The target, a bacterial phosphonate metabolism protein, poses a problem of mixed chemistry. Its site sets prolines and aromatic rings among basic side chains and polar groups, so a binder has to cover greasy surface while finding partners for the groups it takes away from water. The binder here is a three-helix minibinder of 63 residues.

Target sequence: MFERYAIFYTPTGPLADFGAHWLGWDSARGCAVAHPVIGGIDVAEITQTPRKYGLHGTLKAPFHLAEGGDLARLQDSATDFAASQAAFNIGALALRYDSGFVALRPNTQPAALLNCAAATVKAFDTFRAPLTDKDIARRRKASLTGRQEQQMLDWGYPFIFDDFHFHLTLSSPLAQDAALRLIEVLSPHLANIVPNPVVIDGITLMGQDAQGMFHHIHRYALTG

Starting binder: MSKEFTEALYEFLSKADRLEDDDDFEEYLDEKYEELKSEFNDEEDLEELKKIYNAFQNAELLF

Modelled complex:
């Protein structure tokens, strides 16, 4: 039994391998793994915040199961949903410092990506427990727009639909000068690892354990 | 960024990353953010500080 569930894009191949070691957590195997040794960088220190997730792109943010929901029904829904969604191309990803952290981001967000993310939020909403009053109070500290606040209240997460920005987080919050140095150092390590284009051909149902670490439950191919 | 601000910012980042309890983390973030806001007055430095604070506050949402 997991504490929370999520629907993520999870990479495969060399990007998955790099991401697990870079962050220090292999969410597919459910174990810690050693960070790479990269000169001039304390990899463990600068990856602490995103580590628990593993390398991923969020399609539906972590949620507690609603009363009456169970994992078997969630898995059945994920099977049906993935069979209804076609795989799609999101082009090249680039390292960027944005909103205080370094992530891989697409140059543009094609309609297929926006539609899939929106459909994911909607398709799995019945499984989501309402946010607690404490959760809502915490999120309000982040100075959400009126639209983002309404999206949080309606859907449990503020950065959806028109506010959705797909990304694969690589760092904890960093000052700009540290982030720009990181991008300079890390770019050659990623040059032959990140596919171009990136194809999203699967979604992964994730579970968060009692220690807060995220695990793959099952990866569903997009076959629609 | 001035040298003094850079050192203060990196101390903030280092301690925030080490806090495991959610209530201690939130308290530290709020208290340190207000302390640094009152200590520094350069507009670009304060925008950097605000960006970092927001990234930590939104970590469960952005990461």
């Amino acid at each position: 039994m997991f504490e929370r569930y999520a629907i993520f894009y999870t990479p495969t191949g060399p990007l998955a391998d790099f991401g697990a070691h870079w962050l220090g957590w292999d969410s597919a195997r459910g174990c810690a793994v050693a960070h790479p040794v990269i000169g001039g960088i304390d990899v463990a220190e600068i990856t602490q915040t995103p580590r628990k997730y593993g390398l991923h792109g969020t399609l539906k943010a972590p949620f507690h199961l609603a009363e009456g929901g169970d994992l078997a029904r969630l898995q059945d829904s994920a099977t049906d949903f993935a069979a209804s969604q076609a795989a799609f191309n999101i082009g090249a990803l680039a390292l960027r410092y944005d909103s205080g952290f370094v992530a891989l981001r697409p140059n543009t967000q094609p309609a297929a990506l926006l539609n899939c993310a929106a459909a994911t939020v909607k398709a799995f909403d019945t499984f989501r427990a309402p946010l607690t009053d404490k959760d809502i109070a915490r999120r309000r500290k982040a100075s959400l727009t009126g639209r983002q606040e309404q999206q949080m209240l309606d859907w449990g997460y503020p950065f959806i639909f028109d506010d959705f920005h797909f990304h694969l987080t690589l760092s904890s919050p960093l000052a700009q000068d540290a982030a720009l140095r990181l991008i300079e150092v890390l770019s050659p390590h990623l040059a032959n690892i990140v596919p171009n284009p990136v194809v999203i051909d699967g979604i992964t149902l994730m579970g968060q354990d009692a220690q807060g670490m995220f695990h793959h439950i099952h990866r569903y191919a997009l076959t629609g | 960024m001035s040298k003094e601000f850079t050192e203060a910012l990196y101390e903030f980042l280092s301690k925030a990353d080490r806090l495991e309890d959610d209530d201690d983390f939130e308290e530290y973030l709020d208290e340190k953010y207000e302390e640094l806001k009152s200590e520094f007055n350069d507009e670009e430095d304060l925008e950097e500080l605000k960006k970092i604070y927001n990234a930590f506050q939104n970590a469960e949402l952005l990461f």

Every structure and every effect on binding below comes from computation, not experiment. Each step edits the parent, meaning the best design so far, and is judged against it. Edited residues always belong to the binder.

Step 1 is L9->F + F63->K. L9 rests on target A175, while the terminal F63 nestles among target T49, P50, Y53, F101, T169, S172 and P173. The pair is likely a wash. F9 keeps the A175 contact, K63 trades the ring's packing for a backbone hydrogen bond to target R4, and binder E60 loses its salt bridges. Gains elsewhere, such as binder N58 against target F159, may compensate, but the contacts do not really explain the tolerance.

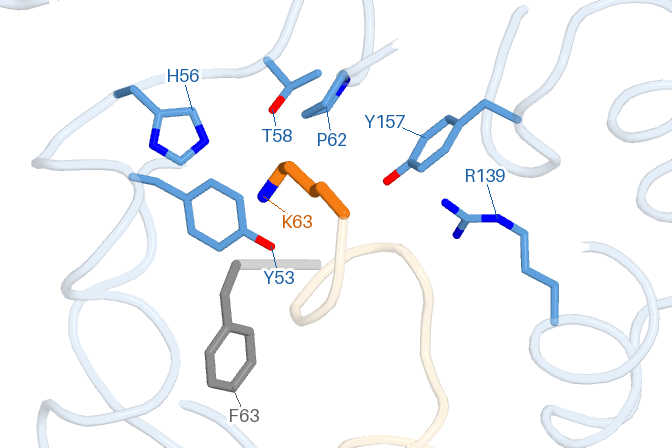
F63->K with the old binder laid onto the new pose: old side chain gray, new one orange, and target residues, including Y53, H56 and Y157, blue. These views use one predicted model apiece and draw its polar contacts as dashes; the description keeps to bonds found in a majority of the models.

Step 2 is N58->Q + E60->F. N58 grazes target A142 and F159, and E60 forms salt bridges with target R4 and K52. For this mutant, predicted binding is diminished. Q58 settles against F159 and F60 against target R138. That packing probably fails to repay the lost charge pairs, though the two edits cannot be separated.

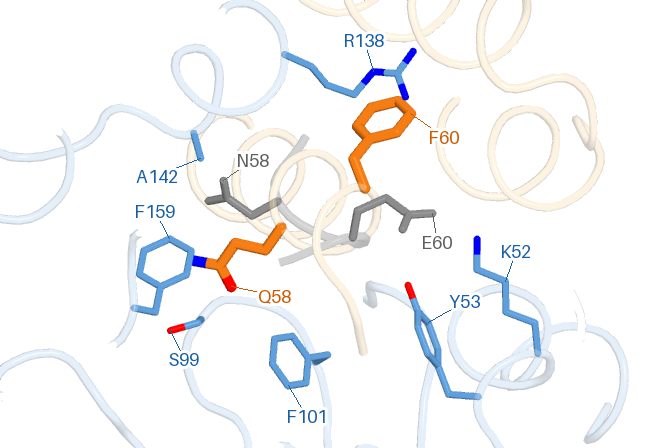
N58->Q + E60->F, shown with target K52, Y53, R138 and F159.

Step 3 is D23->F + A55->L. D23 pairs with target K134, and the methyl of A55 lies against target G100 and P173. This variant's computed binding is far weaker than the parent's. No reliable placement emerges, so there are no new contacts to read. Leucine may be too large for alanine's space, and the missing salt bridge could add to the cost.

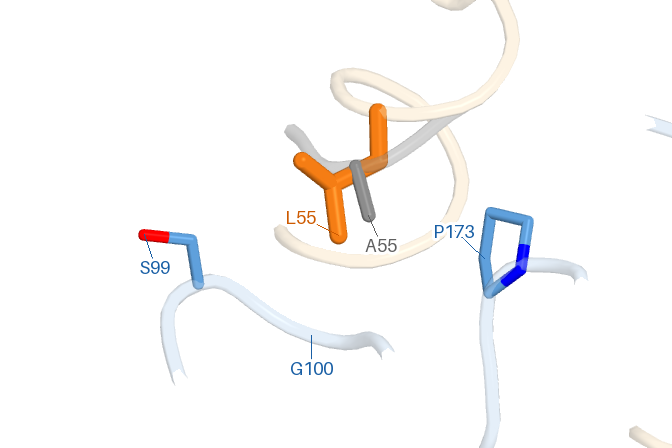
A55->L, shown with target S99, G100 and P173.

Step 4 is N54->V + A55->S. N54 only brushes target A142, while A55 sits on target G100 and P173. The change is likely a setback. V54 leans on A142, and S55 keeps P173 while hydrogen bonding to the backbone of target S99. Elsewhere, binder D17 and E60 lose their links to target T49 and K52. A hydroxyl may suit this snug spot less than a methyl does, but the valine could also be responsible.

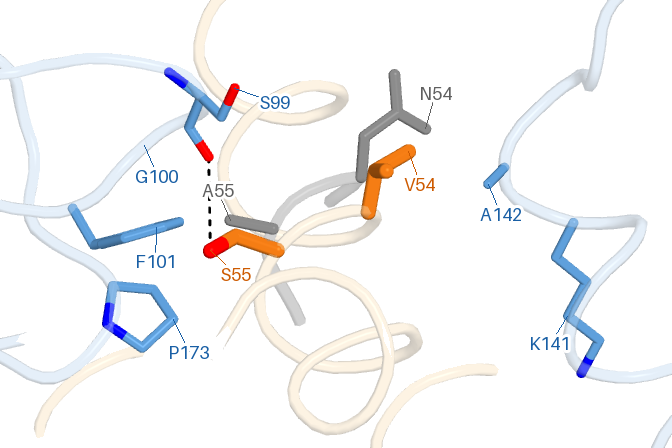
N54->V + A55->S, shown with target S99, G100, A142 and P173.

Step 5 is L9->G + D17->P, both in the first helix. L9 touches target A175, and D17 hydrogen bonds to target T49 and, through its backbone, to Q48. In this mutant, modelled binding is sharply diminished, and the binder finds no dependable pose. Glycine loosens helices and proline interrupts their backbone hydrogen bonds, so damage to the helix is a plausible cause.

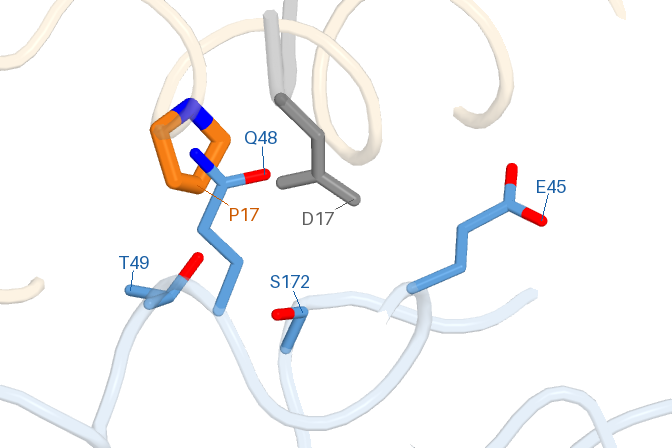
D17->P, shown with target E45, Q48, T49 and S172.

Step 6 is L13->M + F56->K + L61->Q. L13 and F56 both lean on target P173, and L61 fits among target R139, Y157, P158 and F159. The variant's predicted binding falls far below the parent's, and its position on the target is uncertain. Making two hydrophobic contacts polar probably weakens two patches at once.

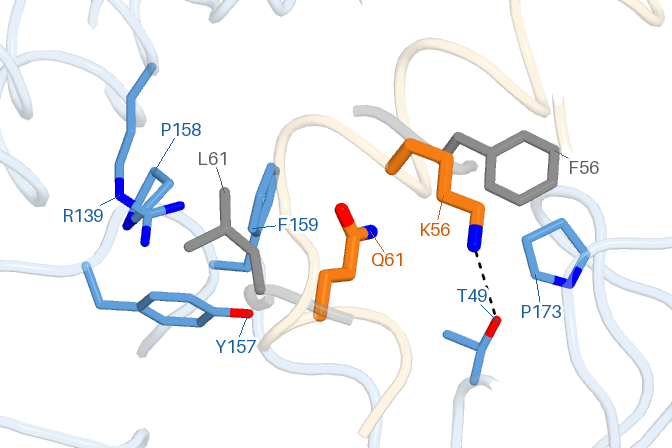
L61->Q and F56->K, shown with target Y157, P158, F159 and P173.

Step 7 is N58->H + L62->G. N58 skims target A142 and F159. L62 lies against target F101 and F159, with its backbone bonded to target H167. The pair is likely a large improvement and becomes the parent. H58 hydrogen bonds to target Y157 and covers F159, while the G62 backbone bonds to target Y53 and Y157. Binder E20 also gains target T49, although the first helix gives up some packing. Glycine may let the tail adopt a better shape as histidine takes over F159, but neither edit is tested alone.

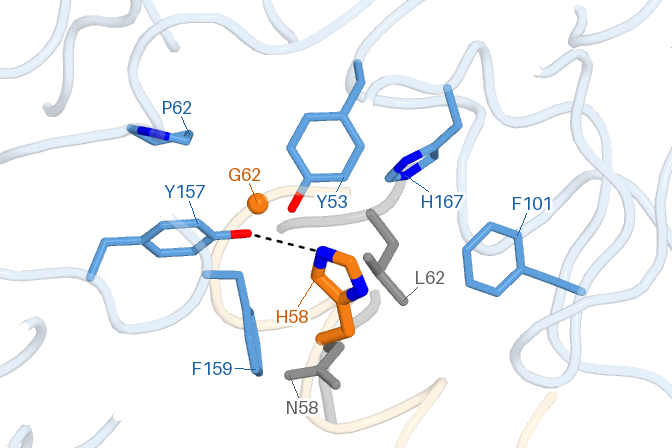
N58->H + L62->G with the old binder laid onto the new pose, shown with target Y53, F101, Y157 and F159.

Step 8 is E20->W + E48->R + Y53->L. E20 hydrogen bonds to target T49, E48 to the backbone of target Q176, and the binder's own Y53 rests on target K141. Expected binding for the mutant is greatly diminished, with no trustworthy pose. Lost hydrogen bonds and a shift toward positive charge near a site rich in basic residues are both possible causes.

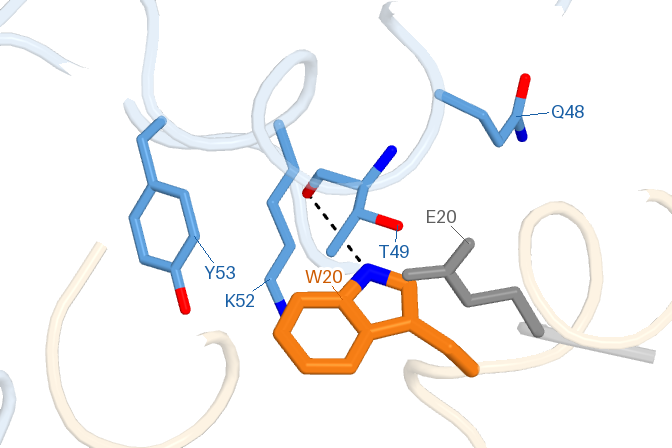
E20->W, shown with target Q48, T49, K52 and Y53.

Step 9 is L9->M + K51->Y + Q57->Y. L9 now hardly reaches target A175, K51 lies along target Y97, S99 and G100, and Q57 touches target A142 and hydrogen bonds to R138. Computed binding is far weaker than the parent's. Y51 keeps lysine's neighbours, Y57 moves to target K141, and M9 has no lasting contact. Binder Y10 and E20 slip off target A175 and T49, suggesting that the new rings may be accommodated at the first helix's expense.

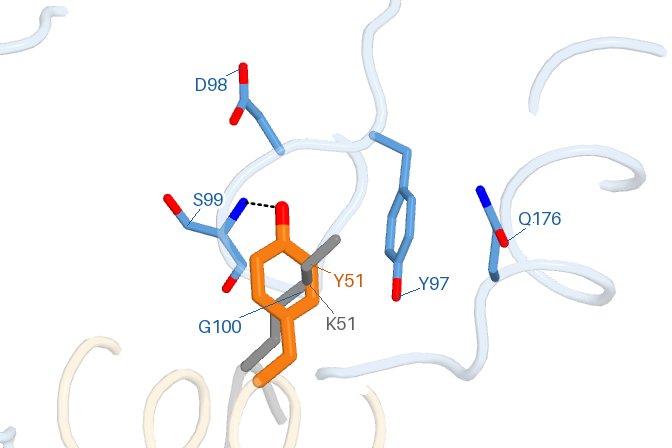
K51->Y, shown with target Y97, D98, S99 and G100.

Step 10 is T6->N + F56->L. T6 has no consistent partner, and F56 sits on target P173. These edits are likely a setback. The binder shifts: N6 hydrogen bonds to target Y97 and the Q176 backbone, L56 holds no stable contact, and binder Y10 loses its bond to target D177. Either the smaller side chain or the new polar bonds may draw the binder into a less favorable position.

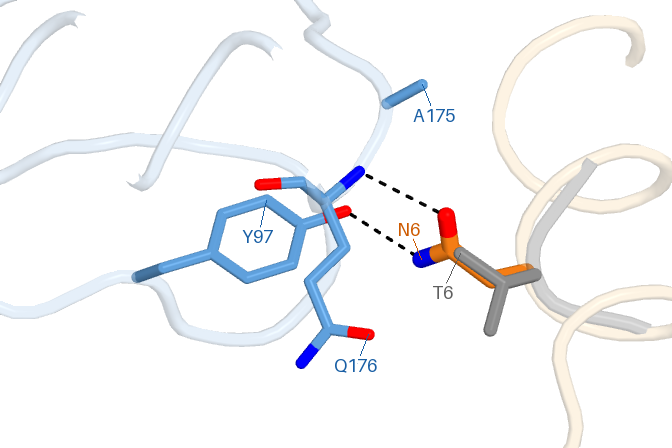
T6->N with the old binder laid onto the new pose, shown with target Y97, A175 and Q176.

Step 11 is N54->G + A55->Y + F56->L. N54 lies at the edge of target A142, A55 meets target G100 and P173, and F56 shares P173. The mutant's predicted binding is much diminished. The pose moves, and all three new residues make only glancing contact. Tyrosine probably cannot fit where alanine does, consistent with the other enlargements at 55, though glycine may also soften the helix.

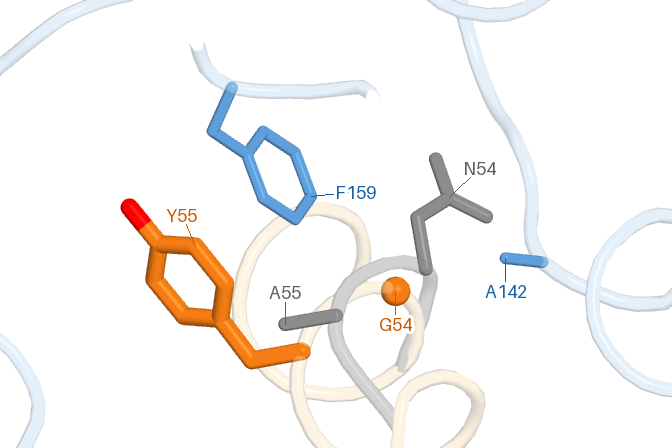
A55->Y and N54->G with the old binder laid onto the new pose, shown with target A142 and F159.

Step 12 is L13->K + N54->H + L61->D. L13 touches target A175, N54 grazes target A142, and L61 fits against target R139, Y157 and P158. Modelled binding is far weaker than the parent's, and no convincing complex forms. Placing charges at two hydrophobic contacts probably costs more in lost hydration than aspartate could recover from R139.

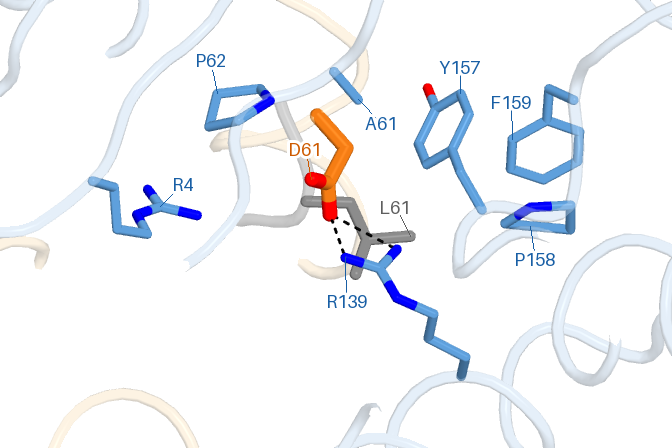
L61->D, shown with target R139, Y157, P158 and F159.

Step 13 is K51->W + Y53->S. K51 runs along target Y97, S99 and G100, and binder Y53 meets target K141. The pair is likely a severe setback, leaving the binding mode unresolved. Tryptophan may crowd the target loop, while serine removes a ring that could support both the interface and the binder's fold.

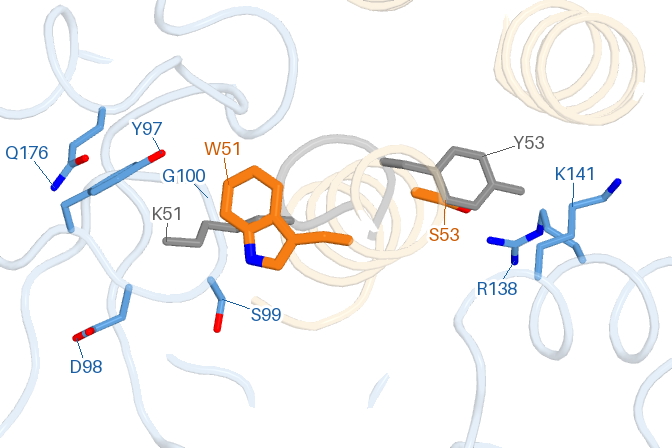
K51->W + Y53->S, shown with target Y97, S99, G100 and K141.

Step 14 is L13->W + Y53->E. L13 contacts target A175, and binder Y53 contacts target K141. For this mutant, computed binding is heavily diminished, with no well-defined pose. Excess bulk at 13 is one possible reason. Loss of the ring at 53 is another, since each variant lacking it has fared badly, always with other edits present.

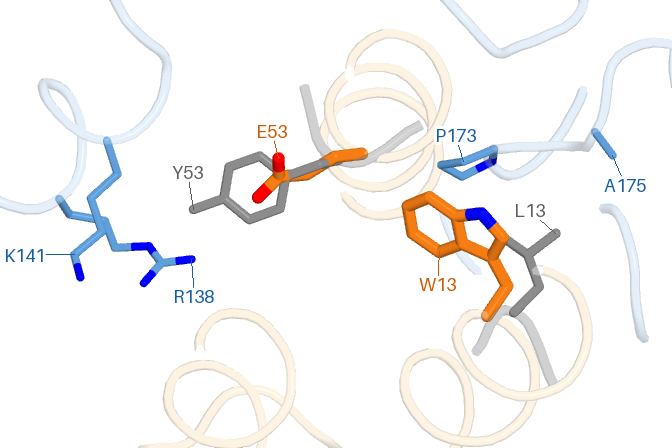
L13->W + Y53->E with the variant laid onto the parent's pose, shown with target R138, K141, P173 and A175.

Step 15 is D17->L + K50->Q + L61->I. D17 bonds through its backbone to target Q48 but holds its negative charge close to target E45. K50 has no regular partner, and L61 touches target R139, Y157 and P158. Predicted binding is far stronger than the parent's, and all three edits are carried forward. L17 keeps the backbone bond, I61 keeps the same neighbours, and Q50 just reaches target S143. Binder L13 regains target P173, and binder E20 adds a bond to Q48. Relieving the repulsion with a helix-friendly residue, unlike the earlier proline, is a plausible explanation, though that edit is not isolated.

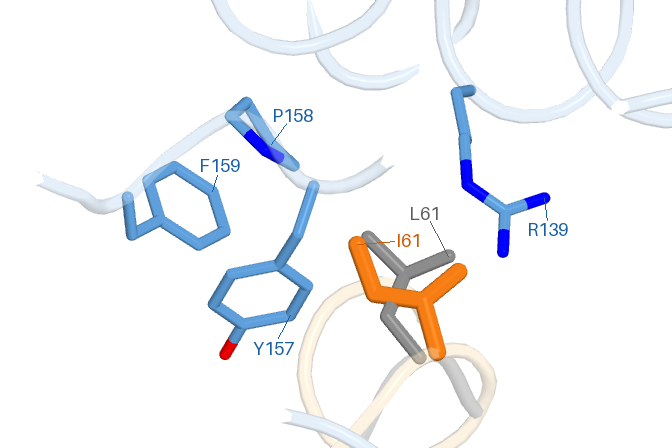
L61->I, shown with target R139, Y157, P158 and F159.

Step 16 is Y10->E + L13->I + F56->L. Y10 hydrogen bonds to target D177 and shares target A175 with L13, while L13 and F56 cover target P173. The combination is likely a setback. E10 disengages, I13 moves to target L174, and L56 stays on P173. Glutamate lacks the ring's packing surface and may be repelled by D177, which could account for part of the loss.

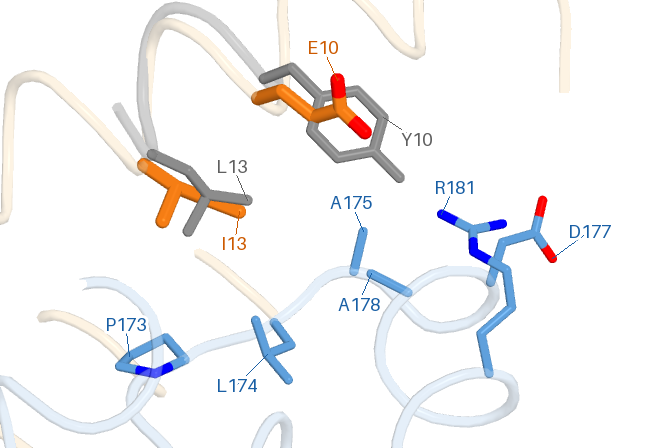
Y10->E and L13->I, shown with target P173, L174, A175 and D177.

Step 17 is L13->Q + H58->A + I61->V. L13 covers target P173 and A175, H58 engages target Y157 and F159, and I61 meets target R139, Y157 and P158. The mutant's expected binding is diminished. Q13 lies against target L174, A58 has no steady partner, and V61 retains only R139. Binder F63 also loses its backbone bonds to target H167 and T169. The shorter side chains probably underfill the aromatic patch and loosen the tail.

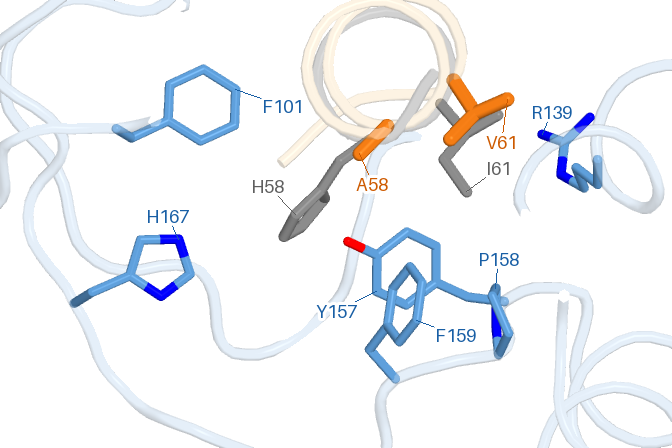
H58->A and I61->V, shown with target R139, Y157, P158 and F159.

Step 18 is Q57->L + H58->L. Q57 rests on target A142, and H58 bonds to target Y157 while covering F159. Modelled binding is on par with that of the parent, which stays. L57 touches target K141 and A142, L58 spans target F101 and F159, and binder E60 gains a salt bridge to target R138. These contacts may offset the missing hydrogen bond, so histidine does not appear indispensable.

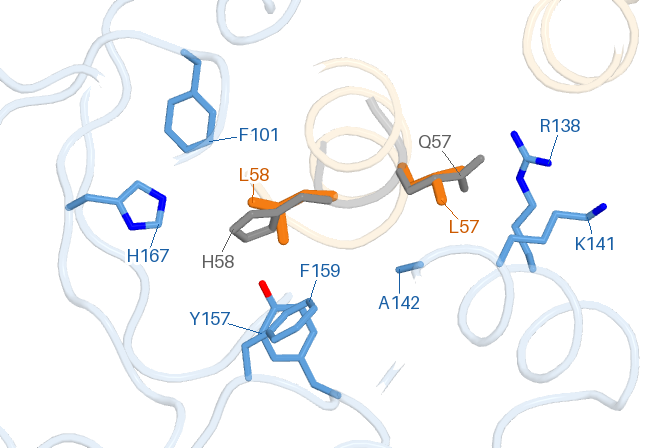
Q57->L + H58->L, shown with target F101, K141, A142, Y157 and F159.

The best design overall comes from step 15 and carries D17->L + K50->Q + N58->H + L61->I + L62->G. Its predicted binding is far stronger than that of the start, and its interface is modelled with confidence.

Final binder: MSKEFTEALYEFLSKALRLEDDDDFEEYLDEKYEELKSEFNDEEDLEELQKIYNAFQHAEIGF

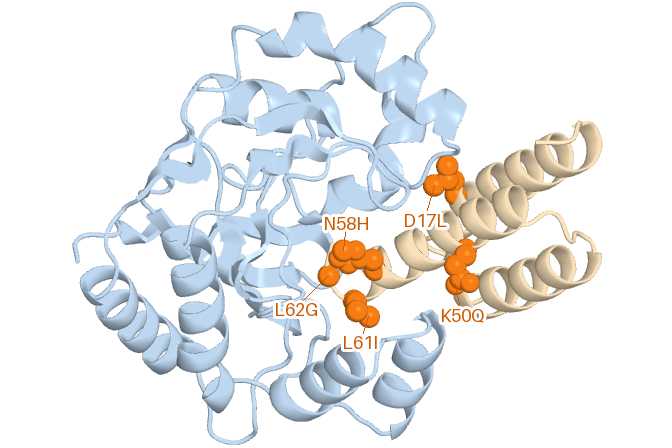
The whole final complex, with the target pale blue, the binder pale orange, and side chains that differ from the start as orange spheres.

The predictions favor a binder that covers two hydrophobic patches, although edits made in groups leave each positional preference an inference. Around target P173 to A175, the favored set is an aromatic Y10 that also bonds to target D177, hydrophobic L13, I52 and F56, and a small A55 beside target G100. Around target Y157 to F159, it is leucine or isoleucine at binder 61 and histidine or leucine at 58, with glycine at 62 offering its backbone for hydrogen bonding. Binder F63 makes broad contact, yet one variant tolerates its replacement.

At the rim, the favored design has a neutral, helix-compatible residue at 17 near target E45, E20 bonded to target Q48 and T49, and E48 bonded to the target Q176 backbone. It pairs E26 and D30 with target R138 and K141, lays a slender K51 along target Y97, and keeps its own Y53. The predictions disfavor designs with larger residues at 55, bulky rings at 51, charged or polar residues at 13 and 61, acid in place of Y10, or glycine and proline within the helices.